The target is AZI98_06620, a UPF0738 protein from Bacillaceae, and the binder is a 116-residue nanobody.

Target sequence: MKKRIKVLAVSKTEGKLLLETEHVHDAGNLAAKGQMLVDSDQFSFIYILDNGEDFFYIDLSSDIWPHLKEAKNEELPVYAKVGEKEILLTQFHEELEFLLENIKGNANYGEEMEKMVESVFY

Starting nanobody: QLQLVESGGGLVQAGGSLRLSCTASGSTAIMGWFRQGPGKEREFVAYINILLGNTYYADSVKGRFTISRDNAKNTLYLQMNSLKSEDTAVYYCAAGNDIDEKFGVWGKGTRVTVSS

The predicted pose of the binder on its target:
Amino acid sequence: MKKRIKVLAVSKTEGKLLLETEHVHDAGNLAAKGQMLVDSDQFSFIYILDNGEDFFYIDLSSDIWPHLKEAKNEELPVYAKVGEKEILLTQFHEELEFLLENIKGNANYGEEMEKMVESVFY
Amino acid sequence: QLQLVESGGGLVQAGGSLRLSCTASGSTAIMGWFRQGPGKEREFVAYINILLGNTYYADSVKGRFTISRDNAKNTLYLQMNSLKSEDTAVYYCAAGNDIDEKFGVWGKGTRVTVSS
Repeated sequence: MKKRIKVLAVSKTEGKLLLETEHVHDAGNLAAKGQMLVDSDQFSFIYILDNGEDFFYIDLSSDIWPHLKEAKNEELPVYAKVGEKEILLTQFHEELEFLLENIKGNANYGEEMEKMVESVFY
Repeated sequence: QLQLVESGGGLVQAGGSLRLSCTASGSTAIMGWFRQGPGKEREFVAYINILLGNTYYADSVKGRFTISRDNAKNTLYLQMNSLKSEDTAVYYCAAGNDIDEKFGVWGKGTRVTVSS
């Protein structure tokens, strides 16, 4: 997967959830694509950023999922700090909820992924 | 739930062309086409990895079929040229939102009949 971006820290500030990410070369012009996917082998969700030429992928690993649940419950907008920019991750809660509903009770994602999702989000 | 709606099937003469479409109701990591001919098991036709842009084709369709997508419309296409009687099948769109190339969702299928 090209340009996978690790989340290093999560904070709640100014009425938003902020995901602080590792340094990304060529991070200019990144915009939120409003799309989220699953990585069941790595137990993570993937949010897509687009700079017009390439996709970049924010890796929402299972260790930060409790923060994502908290933001969902509090209806907080989620931002990612990539380089010097804070990017609003559009459609974040809608896309996450869609994926969670698809995973619940669905063996196609693997038993462990299903159990982890249920333990954290349900 | 991720849903797929296929269209474009029909009757076509051997040597002719047909284009199938499949629209997805949400984000996908992988989309593809499978088919099941009379008395046969379902077989792979083609797929595209949405994130990487890579395409794969079954040997039986290479050079004749082209898979593509319209990102703005969440729509997958299969352009089928130089059709043969053995291409007669129900064609199924398949997709998944797991980047590990797992097809978890299937359409209802669209019938393609190639007459001689």

The target's site spans strands carrying L37, V38, D39, I46, F55 and Y57, an adjoining loop with S40 and D41, and helices carrying E95, F98, L99, N108 and Y109. Numbering is sequential along each chain, not by an antibody scheme. All structures and binding changes here are computational predictions, not observations. Each variant is compared with the working design, the best so far, which begins as the starting nanobody.

## Variant 1: D98Y

D98, in the binder's CDR3, rests against target V38 and hydrogen-bonds to S40, close to the like-charged D39. With tyrosine, the modelled interaction gets weaker. The variant cannot be placed reliably, so loss of the S40 bonds is only a possible cause.

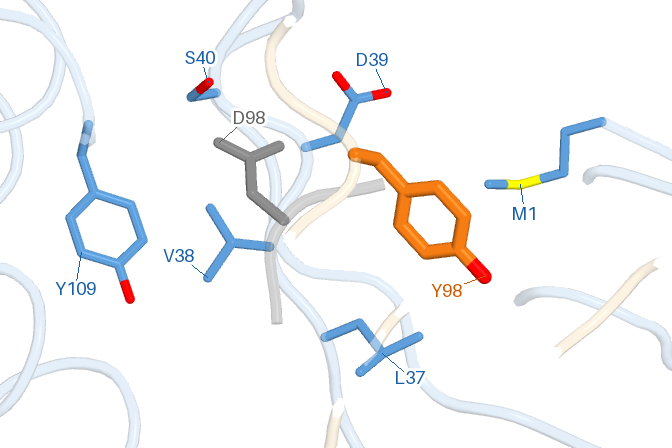
D98Y overlaid on the earlier pose near target V38, D39 and S40, with the old side chain gray, the new one orange and target residues blue. Throughout, dashed lines are the polar contacts of just the one model drawn; the text counts only contacts that most of the models share.

## Variant 2: L51P/F103W

Binder L51, in CDR2, touches target L37 and Y57, while F103 in CDR3 has no steady partner. The pair scores above the start and becomes the working design. P51 meets target M1 and Y57, and W103 grazes target N108. Binder L52, D98 and K102 also gain contacts, suggesting a closer fit, though neither mutation can be credited alone.

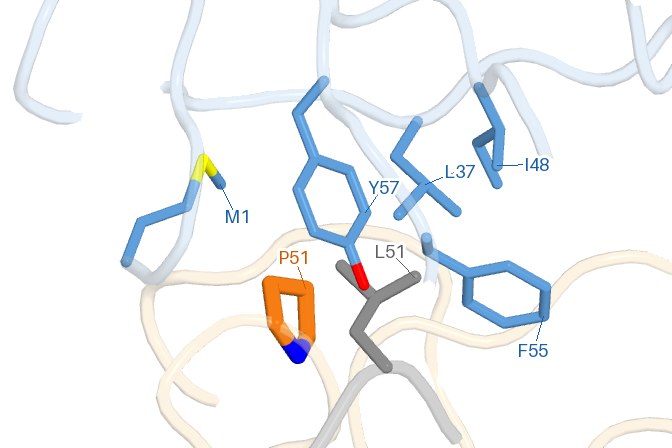
L51P beside target M1, L37, F55 and Y57.

## Variant 3: D100Y

Binder D100 touches target D41 and hydrogen-bonds to the S40 and D41 backbone, despite the negative charges nearby. Tyrosine scores far below the working design and leaves no dependable pose. A small hydrogen-bond acceptor may suit this loop better than a bulky ring.

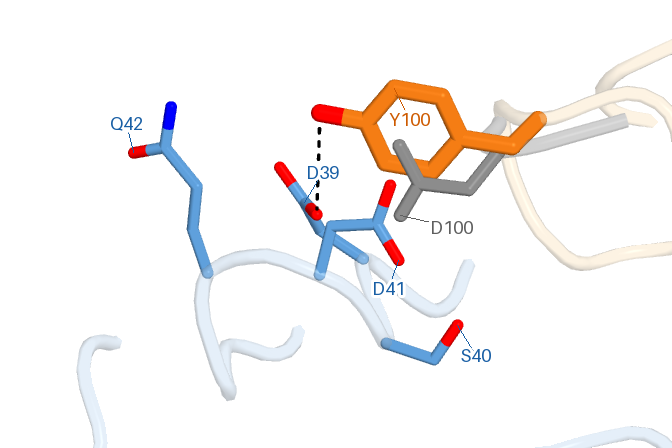
D100Y beside target D39, S40, D41 and Q42.

## Variant 4: N97R

N97, in CDR3, pairs its backbone with target V38, touches L99 and hydrogen-bonds to Y109. The modelled interaction is about unchanged with arginine, and N97 stays. R97 keeps the backbone pairing, bonds to the target's M36 backbone, lies against F98 and L99 and forms a salt bridge with E95. Losing the Y109 bond and partly burying a charge may cancel these gains.

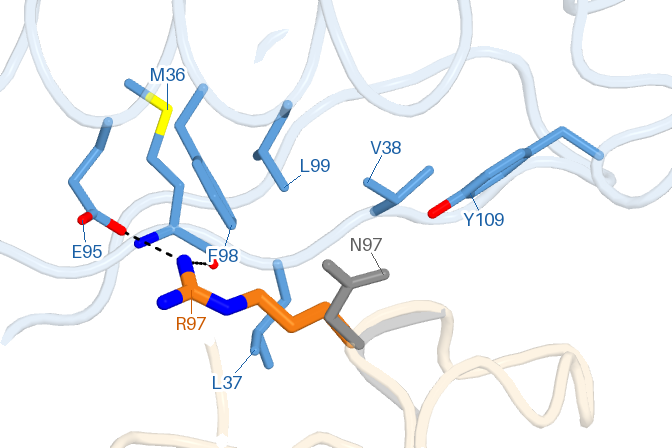
N97R among target M36, V38, E95, F98, L99 and Y109.

## Variant 5: I99P

Binder I99 touches target M1 and D39 and also pairs its backbone with V38. Proline weakens the modelled interaction. The pose is uncertain, but proline lacks an amide hydrogen and constrains the chain, which could disturb that pairing.

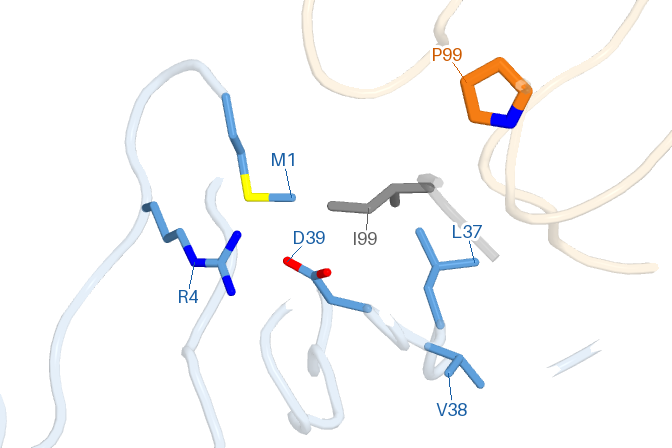
I99P overlaid on the earlier pose near target L37, V38 and D39.

## Variant 6: A29N/I99V

A29, in CDR1, sits against target L37, and binder I99 contacts target M1, V38 and D39. This variant falls far below the working design, with no reliable placement. Added polarity beside a leucine, a shorter side chain at 99, or both could be responsible.

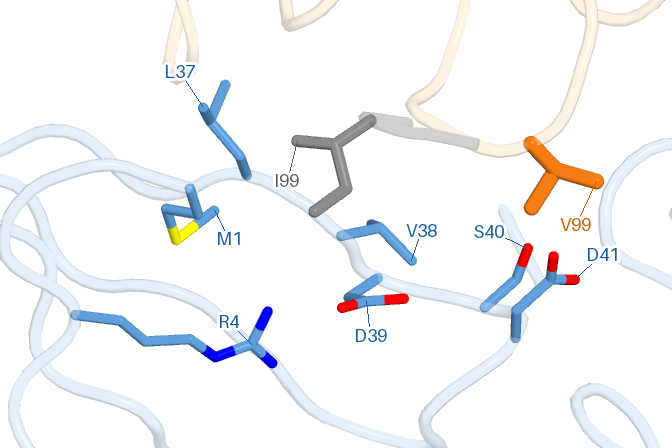
I99V overlaid on the earlier pose near target M1, L37, V38 and D39.

## Variant 7: N97E

Binder N97 links target V38, L99 and Y109. With glutamate, the modelled interaction gets much weaker, and no trustworthy pose emerges. Since the longer arginine is tolerated, charge is a likelier cause than size, perhaps through repulsion from target E95.

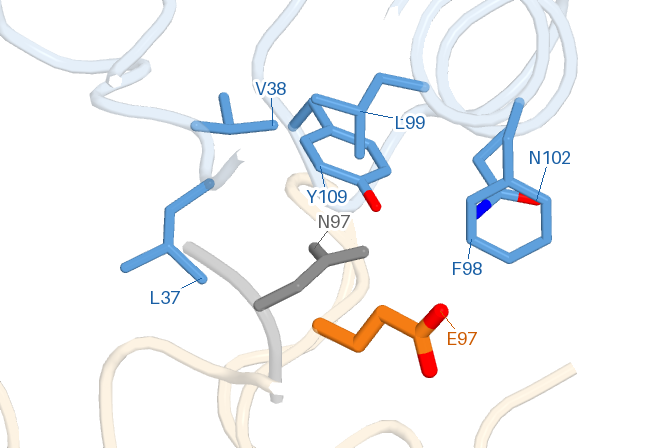
N97E overlaid on the earlier pose near target V38, L99, N102 and Y109.

## Variant 8: G104H

G104, late in CDR3, makes no consistent contact with the target. Histidine makes the modelled interaction much stronger and is carried forward. H104 forms backbone hydrogen bonds with target N106 and N108 and leans on Y109. The pose shifts: binder L2 gains a backbone bond with target N102, P51 trades target Y57 for F55, and S27 and L52 each lose a contact. A new anchor around target Y109 plausibly outweighs those losses.

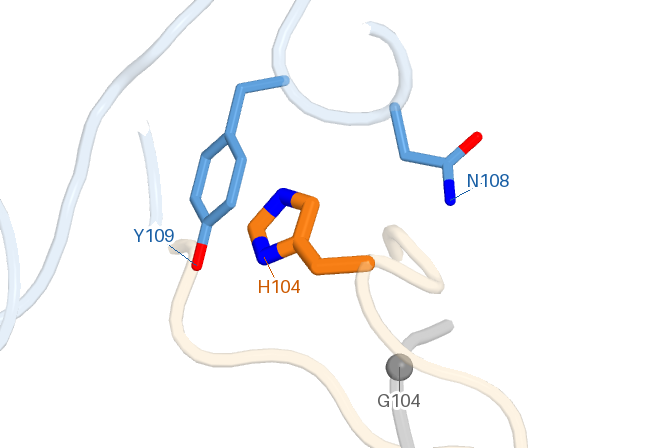
G104H beside target N108 and Y109.

## Variant 9: A29Y

Binder A29 offers only a methyl group to target L37. Tyrosine scores above the working design and is kept. Y29 still touches L37, while binder S27 gains a hydrogen bond to target E95, T28 a backbone bond with target Q35, and I99 a contact with target K2. The ring may seat CDR1 so that its neighbours can engage.

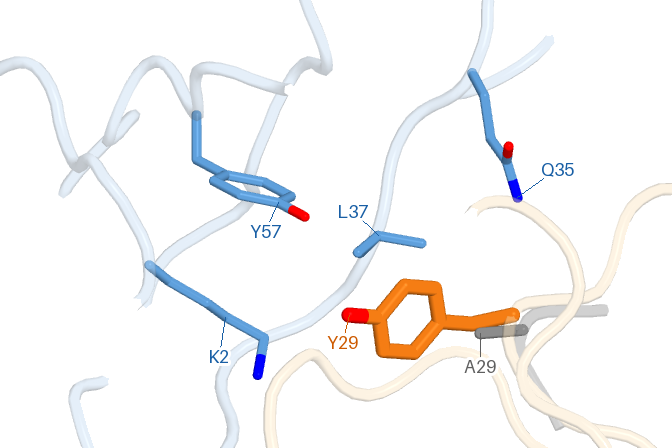
A29Y among target K2, Q35, L37 and Y57.

## Variant 10: Y29V/K102S

Binder Y29 lies on target L37, and K102 in CDR3 makes a hydrogen bond to target S40 and a salt bridge with D41. Changing both greatly weakens the modelled interaction. The nanobody adopts a different pose, with V29 on target F55 and S102 only skimming target V38 to D41. Losing the ring, the salt bridge or both could explain it.

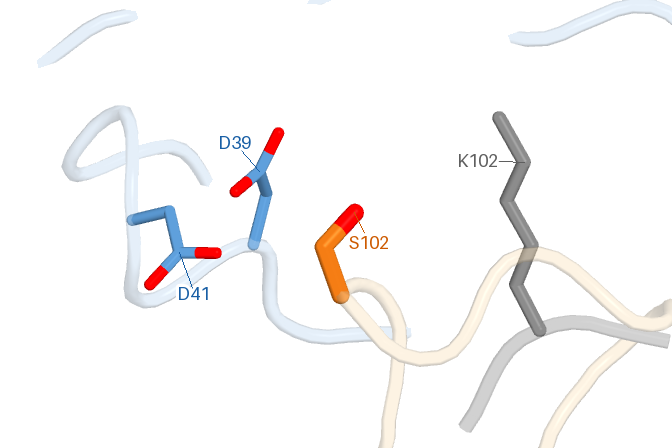
K102S near target D39 and D41, with the old binder overlaid on the new pose.

## Variant 11: Y29N

Here binder Y29, on target L37, changes alone. The variant scores far below the working design. N29 still reaches L37, but the S27, T28 and I99 contacts that arrived with tyrosine disappear, supporting the idea that the ring positions other residues.

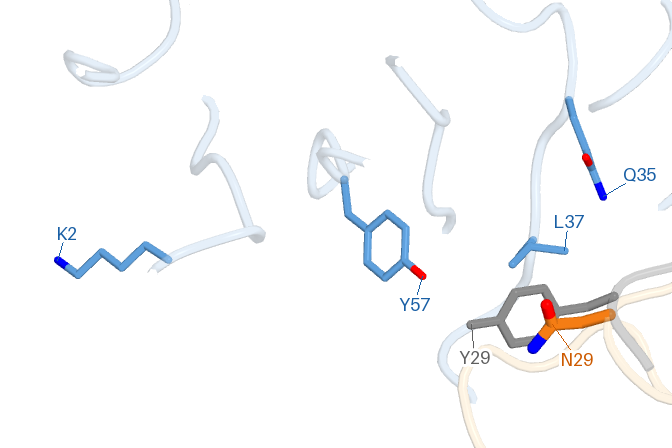
Y29N among target K2, Q35, L37 and Y57.

## Variant 12: Y29S/D100E

Binder Y29 touches target L37, while D100 now merely lies near target D39 and D41. The modelled interaction becomes much weaker. In a shifted pose, neither new residue holds a contact, and binder S27 and T28 lose their bonds. This resembles Y29N, though the longer acid at 100 may contribute.

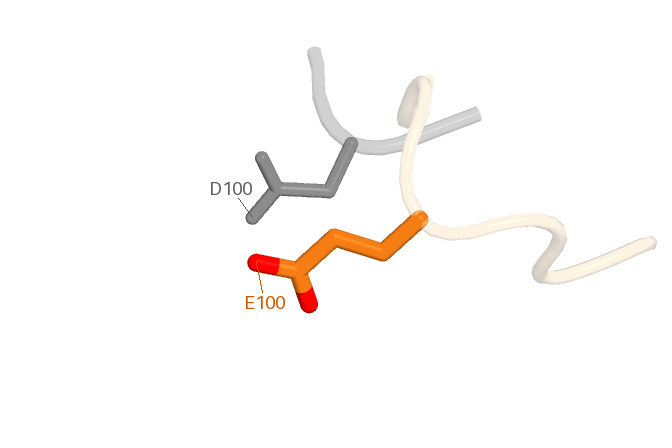
D100E with the old binder overlaid on the new pose and no target residue near enough to draw.

## Variant 13: I99V

Binder I99 now nestles among target K2, L37, D39, I46 and Y57, still paired with V38. Valine, just one carbon smaller, scores far below it. V99 keeps all these partners except K2, but the S27 and T28 bonds vanish, as does N97's packing against target Y109. Isoleucine's extra reach may help set how the whole binder sits.

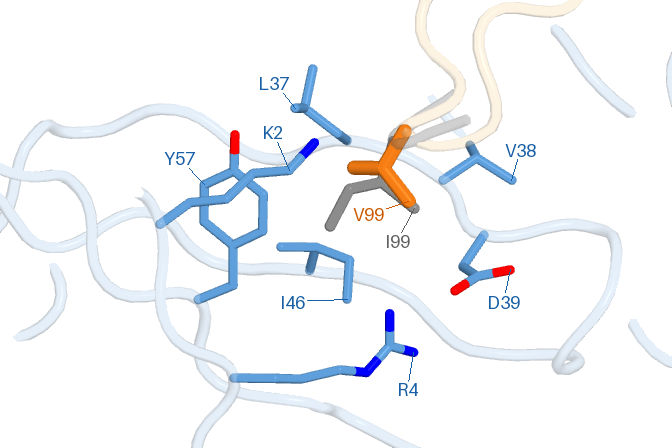
I99V among target K2, L37, V38, D39, I46 and Y57.

## Variant 14: D98Q

Binder D98 hydrogen-bonds to the side chain and backbone of target S40, next to the acidic D39. Neutral glutamine leaves the modelled interaction much weaker and the pose unresolved. As with tyrosine, aspartate's fit to S40 seems to matter more than relieving repulsion.

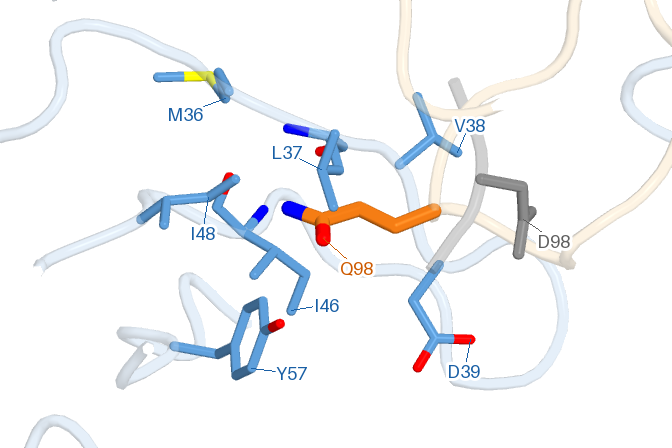
D98Q overlaid on the earlier pose near target L37, V38 and D39.

## Variant 15: I99V/H104M

Binder I99 sits on the target's strands, and H104 contacts target N106, N108 and Y109, with a hydrogen bond to the last. The pair scores below the working design. M104 keeps the backbone bonds and packing but not the Y109 bond. V99 loses target I46 and gains a backbone bond with K2. Binder D100 forms a salt bridge with target K2, and Y29 bonds to target Y57, which may explain why the drop is milder than with I99V alone.

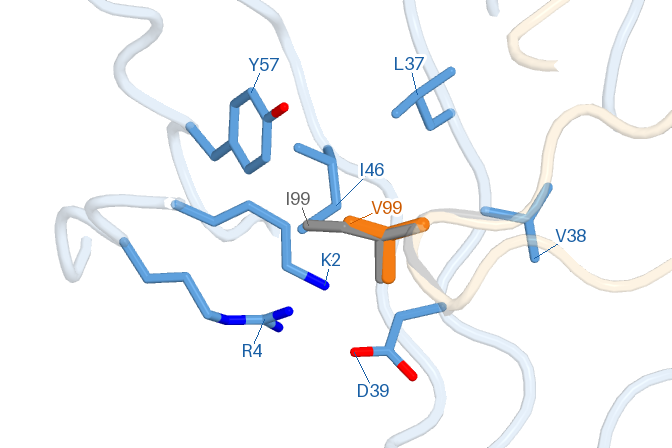
I99V among target K2, R4, L37, D39, I46 and Y57.

## Variant 16: P51A/N97P

Binder P51 rests on target F55, and N97 engages target V38, L99 and Y109. The modelled interaction weakens sharply, and no pose can be trusted. Proline at 97 could disrupt the backbone pairing, but its effect cannot be separated from that of P51A.

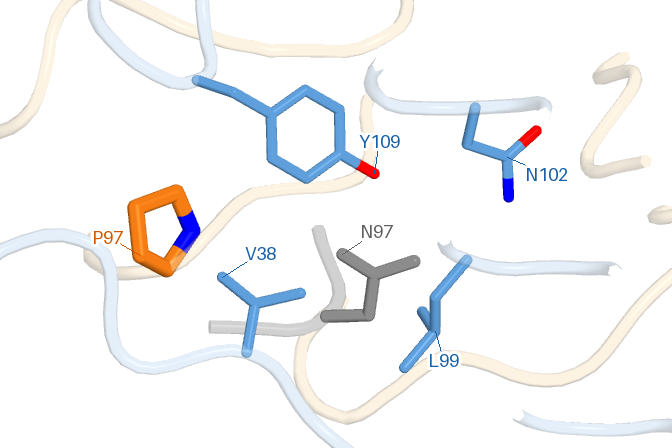
N97P overlaid on the earlier pose near target V38, L99, N102 and Y109.

## What the predictions favor

The best design is variant 9, which carries A29Y/L51P/F103W/G104H and scores far above the start.

Final sequence: QLQLVESGGGLVQAGGSLRLSCTASGSTYIMGWFRQGPGKEREFVAYINIPLGNTYYADSVKGRFTISRDNAKNTLYLQMNSLKSEDTAVYYCAAGNDIDEKWHVWGKGTRVTVSS

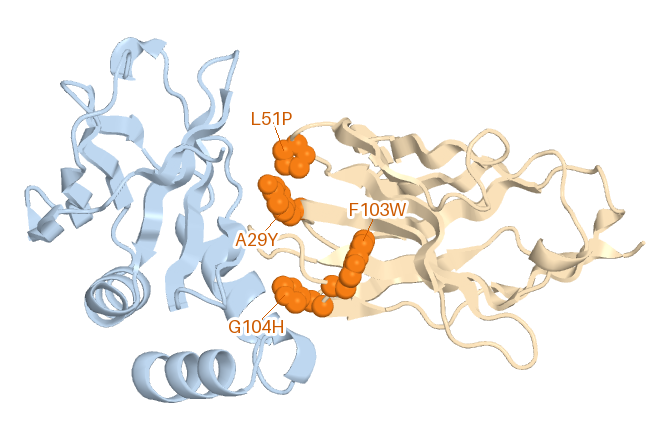
The final complex, with the target pale blue, the binder pale orange and the side chains that differ from the start as orange spheres.

The predictions favor a CDR3 that pairs its backbone with target V38 through positions 97 and 99. Isoleucine suits 99, against the target's hydrophobic strand residues. Position 97 takes asparagine or arginine, and 98 prefers aspartate for bonding to target S40. On either side, histidine at 104 engages target N106, N108 and Y109, and tyrosine at 29 covers target L37. P51, W103 and the K102 salt bridge to target D41 belong to the best design, but none is tested alone.

The predictions disfavor proline in the paired stretch, valine at 99, glutamate at 97, tyrosine or glutamine at 98, tyrosine at 100 and small polar residues at 29. Binder D98 and D100 lie near the target's acids, yet every neutral replacement tried scores lower, so nearby like charge is not in itself a reason to mutate.